Nanobody design review: what the Aureimonas carrier domain asks of a binder

The target is a carrier domain-containing protein from an unclassified Aureimonas; carrier domains are small helical proteins that hold reaction intermediates as they pass between enzymes. The binder is a nanobody, and both chains are numbered sequentially, not by an antibody scheme.

Target sequence: MSHPQCDVVLAQVLHAVADVLNVPKTEIGIDTRAADLEAWDSFGHVRIVLALEQLFAVELSMAEIEAADSIAGLVSVIEAAGRRAEARPDQ

Starting nanobody: QVQLAETGGGLVQPGGARTLSCAASESILYISRLGWYRQAPGKPRELVAEILPLGKATYGDSLKGRFTISRDNAANTVNLQMNNLAPEDTALYYCNAKLFKSFRTYEYWGQGTQVTVSS

The predicted pose of the binder on its target:
């Protein structure tokens, strides 16, 4: 069963990706990879990252941006960035 | 379209406490920002508290740590605990929700609930 915090992050990531890529949310899930969706190209990826950084009030490193090629990956880097933001609240 | 309904307002003696609650018509899991604002007569509306999806809360500078915002995903509410209330806390308190969609911000407000602290 999902942790309440994880439910919020996954739900918001799915909504943001579906919105940015203009795909139905019902066609994506935690296992969806960028390679599974034609619309998830490099331009789409940048737009997803910008939307998520605004939404969660975090900054992702270049390494994290390049590594996060799936919904699960995005959730993981967002959760890690959130932990960094809590440790350094000057963000 | 998100509808917000505040409860919990009323008359409070100085030093008292009160909890405001805001029920949302849609799941708060999909709302980008949830918060409380207040407006005293003759003053601009000001931020009281806002909670981000990761749980970080931001508070207005004038509150001196007396207020705590929390979300209850099961009840689908966002709550404001107010302690050590003073006459300057008298205001109409509004629930606020923001939805970030397509790089735009959609903002929704409740009708407000009055908190009056007797002098």

The starting design leans on the target's helices with all three CDR loops. In CDR1, binder L29 lies against target D7 and V8, Y30 covers A11 and H15, the backbones of L29 and I31 hydrogen-bond to Q12, and the R33 side chain hydrogen-bonds to the backbone of Q54 and L55. In CDR2, P53 and L54 rest on F56, P53 also reaches L55, and the L54 backbone bonds to Q5. In CDR3, F100 covers Q54 and L55, S102 hydrogen-bonds to D19 through both backbone and side chain, and F103 nestles among V20, R47, L50 and A51.

Everything here, structures and outcomes alike, is computed at the binding interface, not measured. Each candidate alters the best design so far, the incumbent.

1. Candidate 1 makes two swaps, L29→M in CDR1 and F103→Y in CDR3. In terms of binding, the pair is predicted to be a large step backward, and the incumbent stays. L29 starts on D7 and V8, with a backbone bond to Q12; F103 starts among V20, R47, L50 and A51. The model finds no reliable placement for the new pair, so its contacts are unknown. Tyrosine's added hydroxyl may sit poorly among oily neighbors, but L29→M could share the blame.

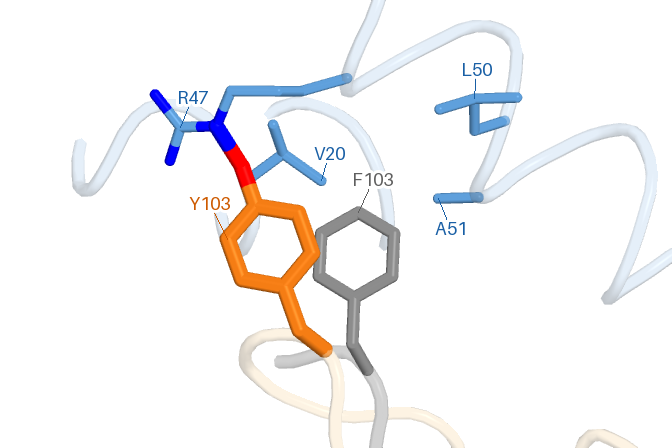
Old side chain in gray, new one in orange and target residues in blue: F103→Y near V20, R47, L50 and A51. Here and below, any dashes link polar atoms that lie close in one sampled model; the text counts only contacts that most of the models share.

2. Candidate 2 swaps two CDR3 aromatics, F100→I and F103→L. Assuming the binder acquires both, the complex is predicted to be less stable, and the incumbent stays. I100 still covers Q54 and L55, as F100 does. L103 keeps L50 and A51 but lets go of V20 and R47. The smaller, non-aromatic leucine probably fills less of that site, though the two swaps are not separated.

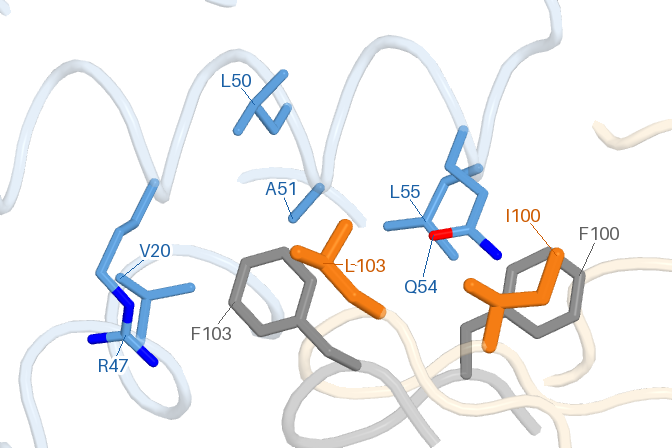
F100→I and F103→L, with target residues V20, R47, L50, A51, Q54 and L55.

3. Candidate 3 combines R33→A in CDR1 with A57→T in CDR2. The variant's predicted affinity sinks far below the incumbent's, which stays. R33 begins with side-chain hydrogen bonds to the backbone of Q54 and L55, while A57 has no lasting contact. No trustworthy arrangement emerges for the pair. Alanine cannot make the arginine's bonds, which may contribute, but the result belongs to both swaps together.

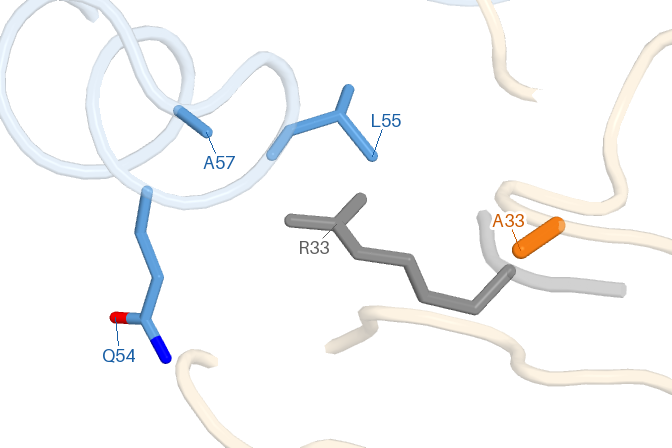
R33→A, with target residues Q54, L55 and A57.

4. Candidate 4 pairs P53→V in CDR2 with K101→G in CDR3. The interaction with the target is predicted to be greatly weakened, so the incumbent stays. P53 rests on L55 and F56; K101 only grazes D19. With both changed, the modelled complex does not settle. Glycine removes a whole side chain and valine reshapes an oily contact, but nothing shows which matters more.

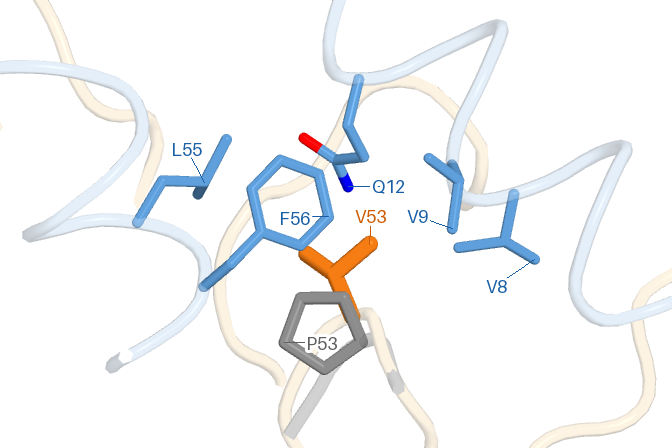
P53→V, with target residues V8, V9, Q12, L55 and F56.

5. Candidate 5 returns to the two CDR3 aromatics with F100→N and F103→I. In terms of binding, this is predicted to be a large step backward, and the incumbent stays. The original F100 covers Q54 and L55, and F103 fills the site formed by V20, R47, L50 and A51. The new side chains have no dependable position. Together the swaps remove both aromatic rings and add a polar group, a likely but unseparated cost.

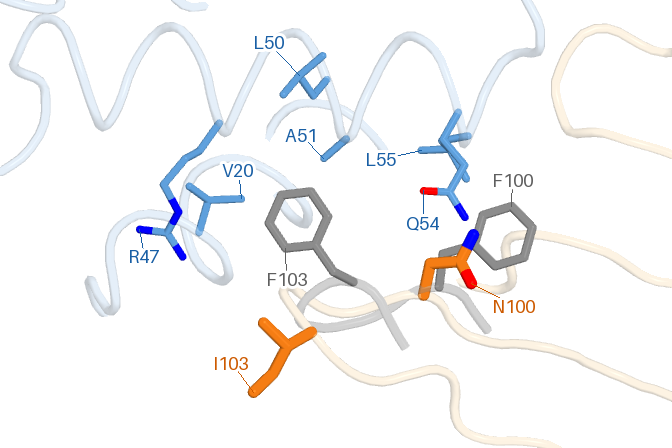
F100→N and F103→I, with target residues V20, R47, L50, A51, Q54 and L55.

6. Candidate 6 introduces two large aromatics, L29→Y in CDR1 and L54→W in CDR2. Assuming the binder acquires them, the complex is predicted to be far less stable, and the incumbent stays. L29 touches D7 and V8 and bonds to Q12 through its backbone; L54 rests on F56 and bonds to Q5 the same way. The prediction gives no firm docking for the variant. Extra bulk at either position may crowd the helices, but which one is unclear.

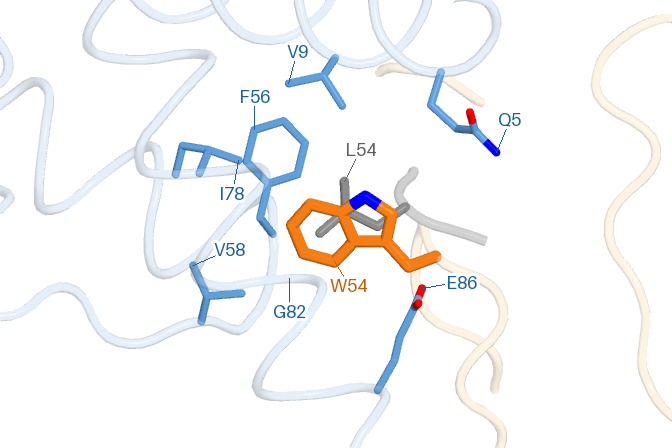
L54→W, with target residues Q5, V9, F56, V58, I78, G82 and E86.

7. Candidate 7 joins A57→T in CDR2 to S102→N in CDR3. Its affinity is predicted to sink below the incumbent's, which stays. A57 has no lasting contact to lose, while S102 holds D19 through backbone and side-chain hydrogen bonds. The new contacts cannot be read with confidence. Asparagine can also hydrogen-bond, so polarity alone does not explain the loss; its larger size may, if position 102 is responsible at all.

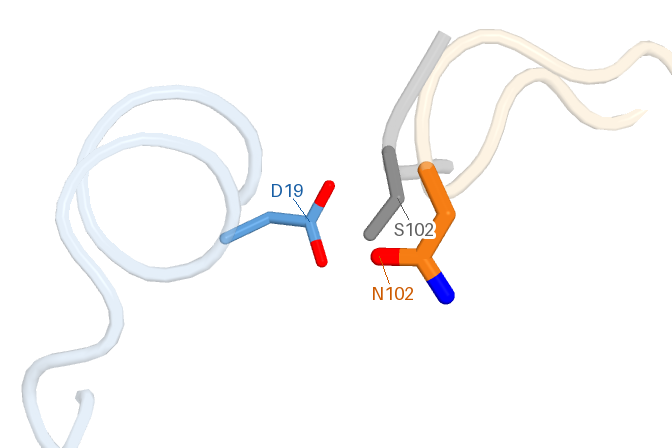
S102→N, with target residue D19.

8. Candidate 8 pairs R33→A in CDR1 with L52→Y in CDR2. The interaction with the target is predicted to be strengthened, and this design becomes the new incumbent, carrying A33 and Y52 forward. A33 gives up the bonds to Q54 and L55. Y52 now rests on A57, where L52 merely grazed F56 and A57. Nearby, S32 gains a side-chain hydrogen bond to the backbone of L55 and lies against that residue, and F100 adds A51. The larger aromatic at 52 and the new S32 contacts may outweigh the lost arginine bonds, but the gain belongs to the pair.

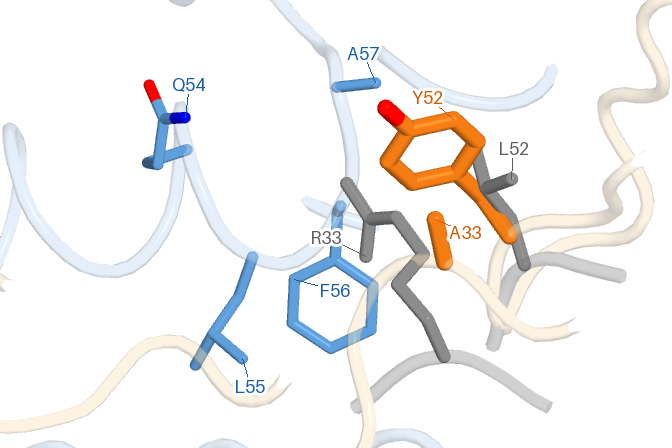
R33→A and L52→Y, with target residues Q54, L55, F56 and A57.

9. Candidate 9 swaps Y30→R in CDR1 and L54→I in CDR2. In terms of binding, it is predicted to be a large step backward from the incumbent, which stays. In the incumbent, Y30 covers H15, and L54 rests on F56 and G82. The model cannot place the variant convincingly. Arginine trades an aromatic ring for a charge, a plausible cost beside H15, but the reshaped side chain at 54 is not ruled out.

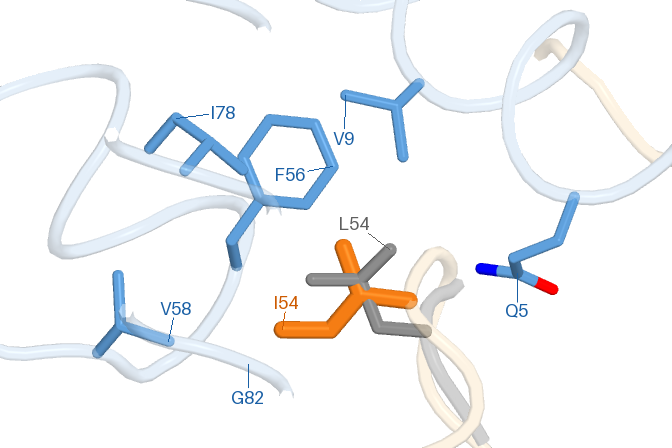
L54→I, with target residues Q5, V9, F56, V58, I78 and G82.

10. Candidate 10 makes one swap, S102→F in CDR3. Assuming the binder acquires it, the complex is predicted to be far less stable, and the incumbent stays. S102 holds D19 with hydrogen bonds from both its backbone and its side chain. F102 yields no credible docked arrangement. Phenylalanine is much larger and has no polar group to replace the serine's side-chain bond, which probably explains the loss.

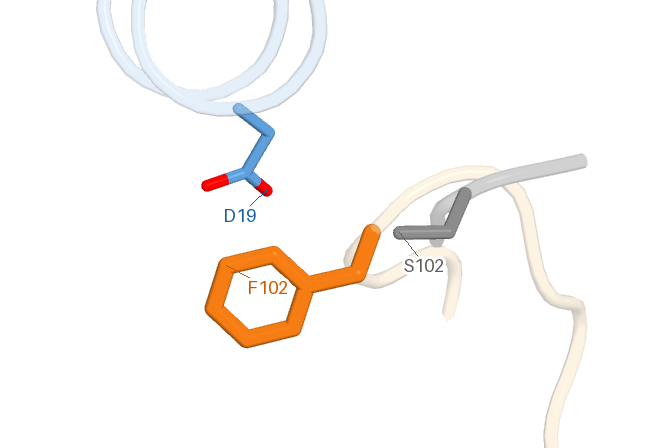
S102→F, with target residue D19.

11. Candidate 11 makes two neighboring CDR3 swaps, S102→E and F103→Q. The variant's affinity is predicted to sink below the incumbent's, which stays. E102 keeps the backbone bond to D19 but loses the side-chain one. Q103 only skims D19, V20 and R47, where F103 had been in full contact with V20, R47, L50 and A51. A negative charge facing D19 and a polar group in an oily site both look unfavorable, and their shares cannot be told apart.

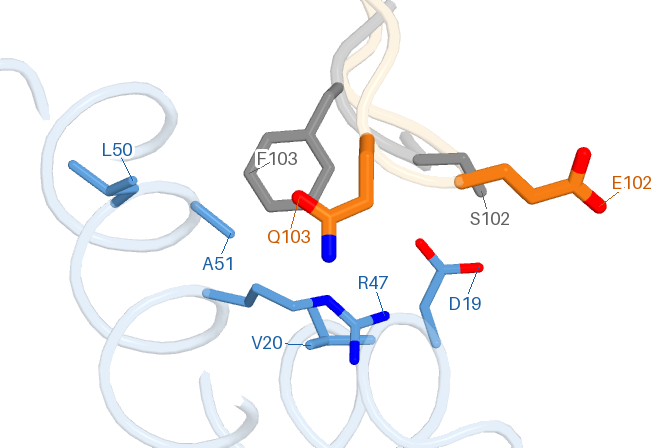
S102→E and F103→Q, with target residues D19, V20, R47, L50 and A51.

12. Candidate 12 makes a single CDR3 swap, K101→N. The interaction with the target is predicted to be strengthened, and this design becomes the incumbent, with N101 carried forward. K101 only grazes D19, whereas N101 hydrogen-bonds to H15. The shorter, uncharged but still polar side chain probably suits this spot better, and here no second swap clouds the credit.

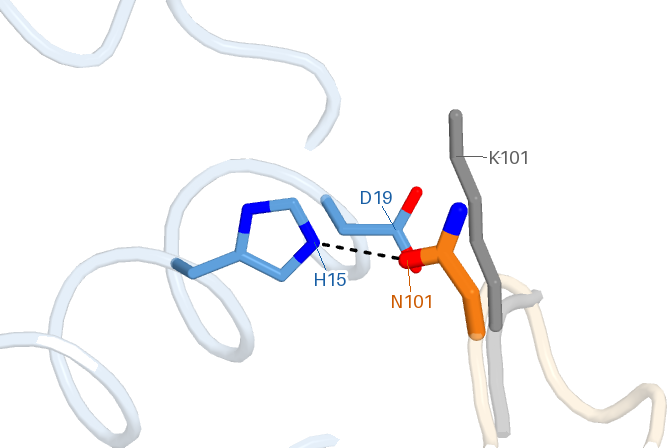
K101→N, with target residues H15 and D19.

13. Candidate 13 combines Y52→K in CDR2 with R104→E in CDR3. In terms of binding, it is predicted to be a step backward, and the incumbent stays. Y52 rests on F56 and A57; K52 holds nothing lasting, and position 104 has no steady contact before or after. The binder also shifts: L29 moves from H15 to D7 and V8, Y30 picks up A11, and S32 loses its bonds to the backbone of Q54 and L55. Replacing an aromatic with a flexible charge probably loosens CDR2, though R104→E may contribute.

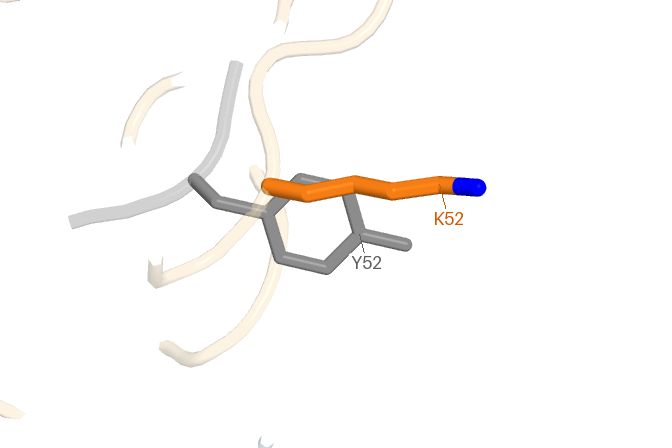
Y52→K, with the old binder laid onto the new pose and no target residue close enough to be drawn.

14. Candidate 14 tests F103→I in CDR3 on its own. Assuming the binder acquires it, the complex is predicted to be far less stable, and the incumbent stays. F103 fills the site among V20, R47, L50 and A51; I103 keeps no steady hold there. Elsewhere L29 gains V8 but loses H15, Y30 gains a hydrogen bond to K25, S102 touches V20, and L54 loses I78 and G82. Isoleucine is oily but smaller and not aromatic, so it probably cannot fill the site.

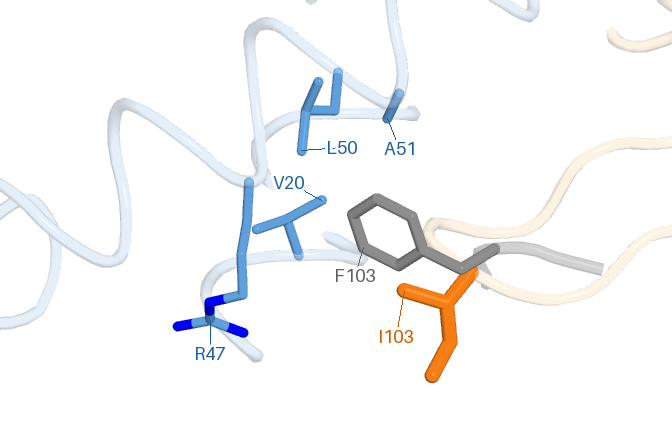
F103→I, with target residues V20, R47, L50 and A51.

15. Candidate 15 trims CDR1 with the single swap L29→A. Its affinity is predicted to sink below the incumbent's, which stays. A29 still touches A11 and H15, as L29 does, and even gains a backbone hydrogen bond to Q12. Meanwhile S32 loses its bond to the backbone of Q54. The smaller side chain probably covers less oily surface even where it touches the same residues.

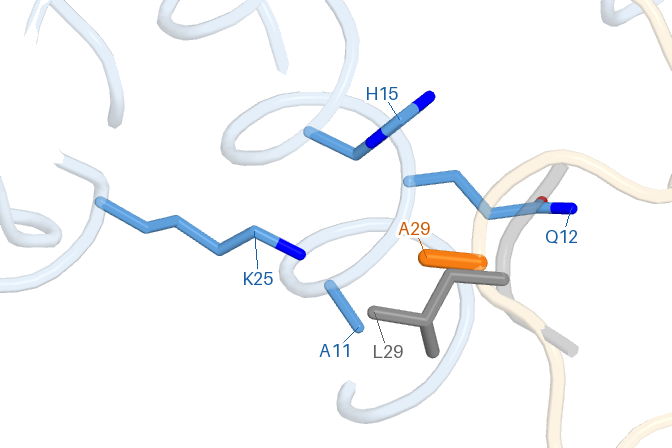
L29→A, with target residues A11, Q12, H15 and K25.

16. Candidate 16 swaps Y52→M in CDR2 and F103→E in CDR3. The interaction with the target is predicted to be greatly weakened, and the incumbent stays. Y52 starts on F56 and A57, and F103 among V20, R47, L50 and A51. The variant has no well-defined docking. Glutamate could in principle attract R47, but a charge sits poorly beside V20, L50 and A51, a likely cost; losing the aromatic at 52 may add to it.

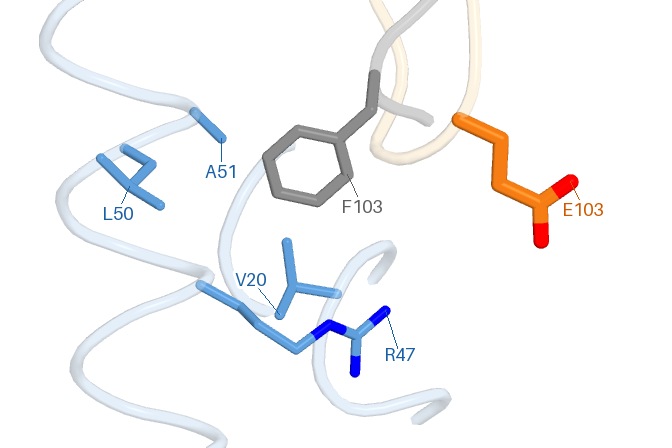
F103→E, with target residues V20, R47, L50 and A51.

17. Candidate 17 makes two swaps away from the contact surface, I28→V in CDR1 and Y59→T in CDR2. In terms of binding, the pair is predicted to be an improvement, and this design becomes the incumbent, with V28 and T59 carried forward. Neither position has a steady target contact before or after. The gains lie elsewhere: K56 now rests on A85, and K64, in the framework, forms a salt bridge with D90. The contacts do not show how the swaps bring this about, or which one matters.

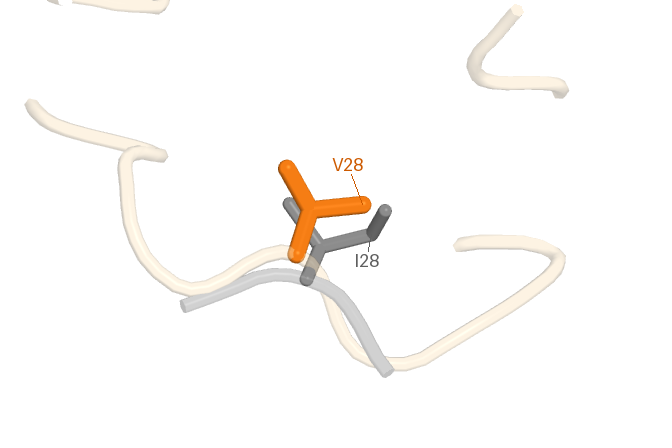
I28→V, with no target residue close enough to be drawn.

18. Candidate 18 pairs Y30→L in CDR1 with A57→F in CDR2. Assuming the binder acquires both, the complex is predicted to be less stable, and the incumbent stays. L30 still covers H15, as Y30 does. F57 reaches Q91, where A57 had only brushed P89 and D90. However, L29 loses H15 and K64 loses its salt bridge with D90. The bulky ring at 57 may disturb that charged pairing, but the smaller side chain at 30 could also play a part.

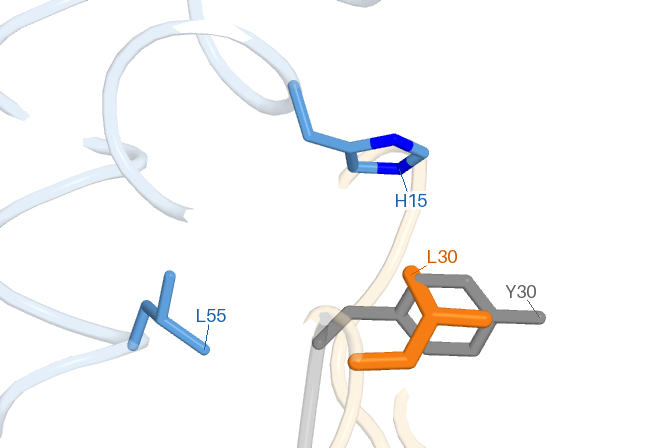
Y30→L, with target residues H15 and L55.

19. Candidate 19 makes the single CDR3 swap F103→W. The variant's affinity is predicted to sink far below the incumbent's, which stays. F103 lies among V20, R47, L50 and A51, but W103 has no steady contact with the target. L29 also loses H15, K56 loses A85, and K64 loses its salt bridge with D90. Tryptophan is aromatic and oily too, so its larger size is the likely problem.

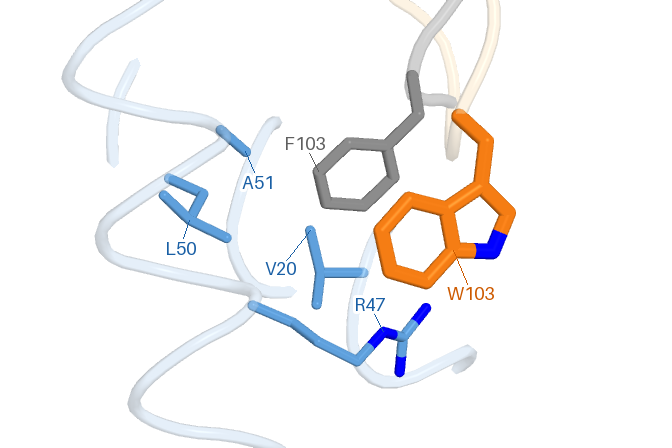
F103→W, with target residues V20, R47, L50 and A51.

The best design overall is candidate 17, which carries five swaps relative to the start: I28→V, R33→A, L52→Y, Y59→T and K101→N. Its predicted binding is far better than the starting design's, and its modelled interface is confident.

Final nanobody: QVQLAETGGGLVQPGGARTLSCAASESVLYISALGWYRQAPGKPRELVAEIYPLGKATTGDSLKGRFTISRDNAANTVNLQMNNLAPEDTALYYCNAKLFNSFRTYEYWGQGTQVTVSS

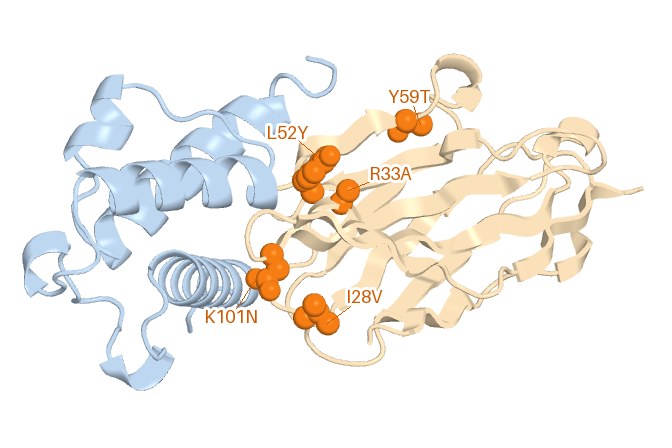
The whole final complex, with the target in pale blue, the binder in pale orange and the side chains that differ from the start as orange spheres.

What this target wants from a binder, as far as the predictions go, is an oily, aromatic CDR3 anchor with polar neighbors. Position 103 matters most clearly. The predictions favor phenylalanine against V20, R47, L50 and A51, and every replacement tried loses. Isoleucine and tryptophan fail on their own, which points to both shape and size; tyrosine, leucine, glutamine and glutamate fail only in company, so their individual costs are less certain.

Beside it, position 102 favors a small polar residue. Serine meets D19 through backbone and side chain, and phenylalanine alone is a large loss. Asparagine and glutamate also lose, but in pairs. At 101, asparagine is a clear predicted gain over lysine, with a hydrogen bond to H15; glycine appears only in a losing pair.

In CDR1, leucine at 29 is favored over alanine, so oily bulk against A11 and H15 seems worth keeping. Tyrosine at 30 also covers H15, though its replacements were tested only alongside other swaps. Alanine at 33 appears in one losing pair and one winning pair, so its value seems to depend on its surroundings.

In CDR2, tyrosine at 52 arrives in a winning pair and rests on F56 and A57, while the pairs that replace it with lysine or methionine lose. Proline at 53 and leucine at 54 are best left alone until single swaps say more, and so is phenylalanine at 100 in CDR3. Lysines at 56 and 64 are worth preserving for their contacts with A85 and D90, although neither was tested directly.

The predictions advise against charge or misfitting bulk at 103, a large side chain at 102, and trimming at 29. They also suggest watching positions that never touch the target, since the swaps at 28 and 59 coincide with new contacts elsewhere.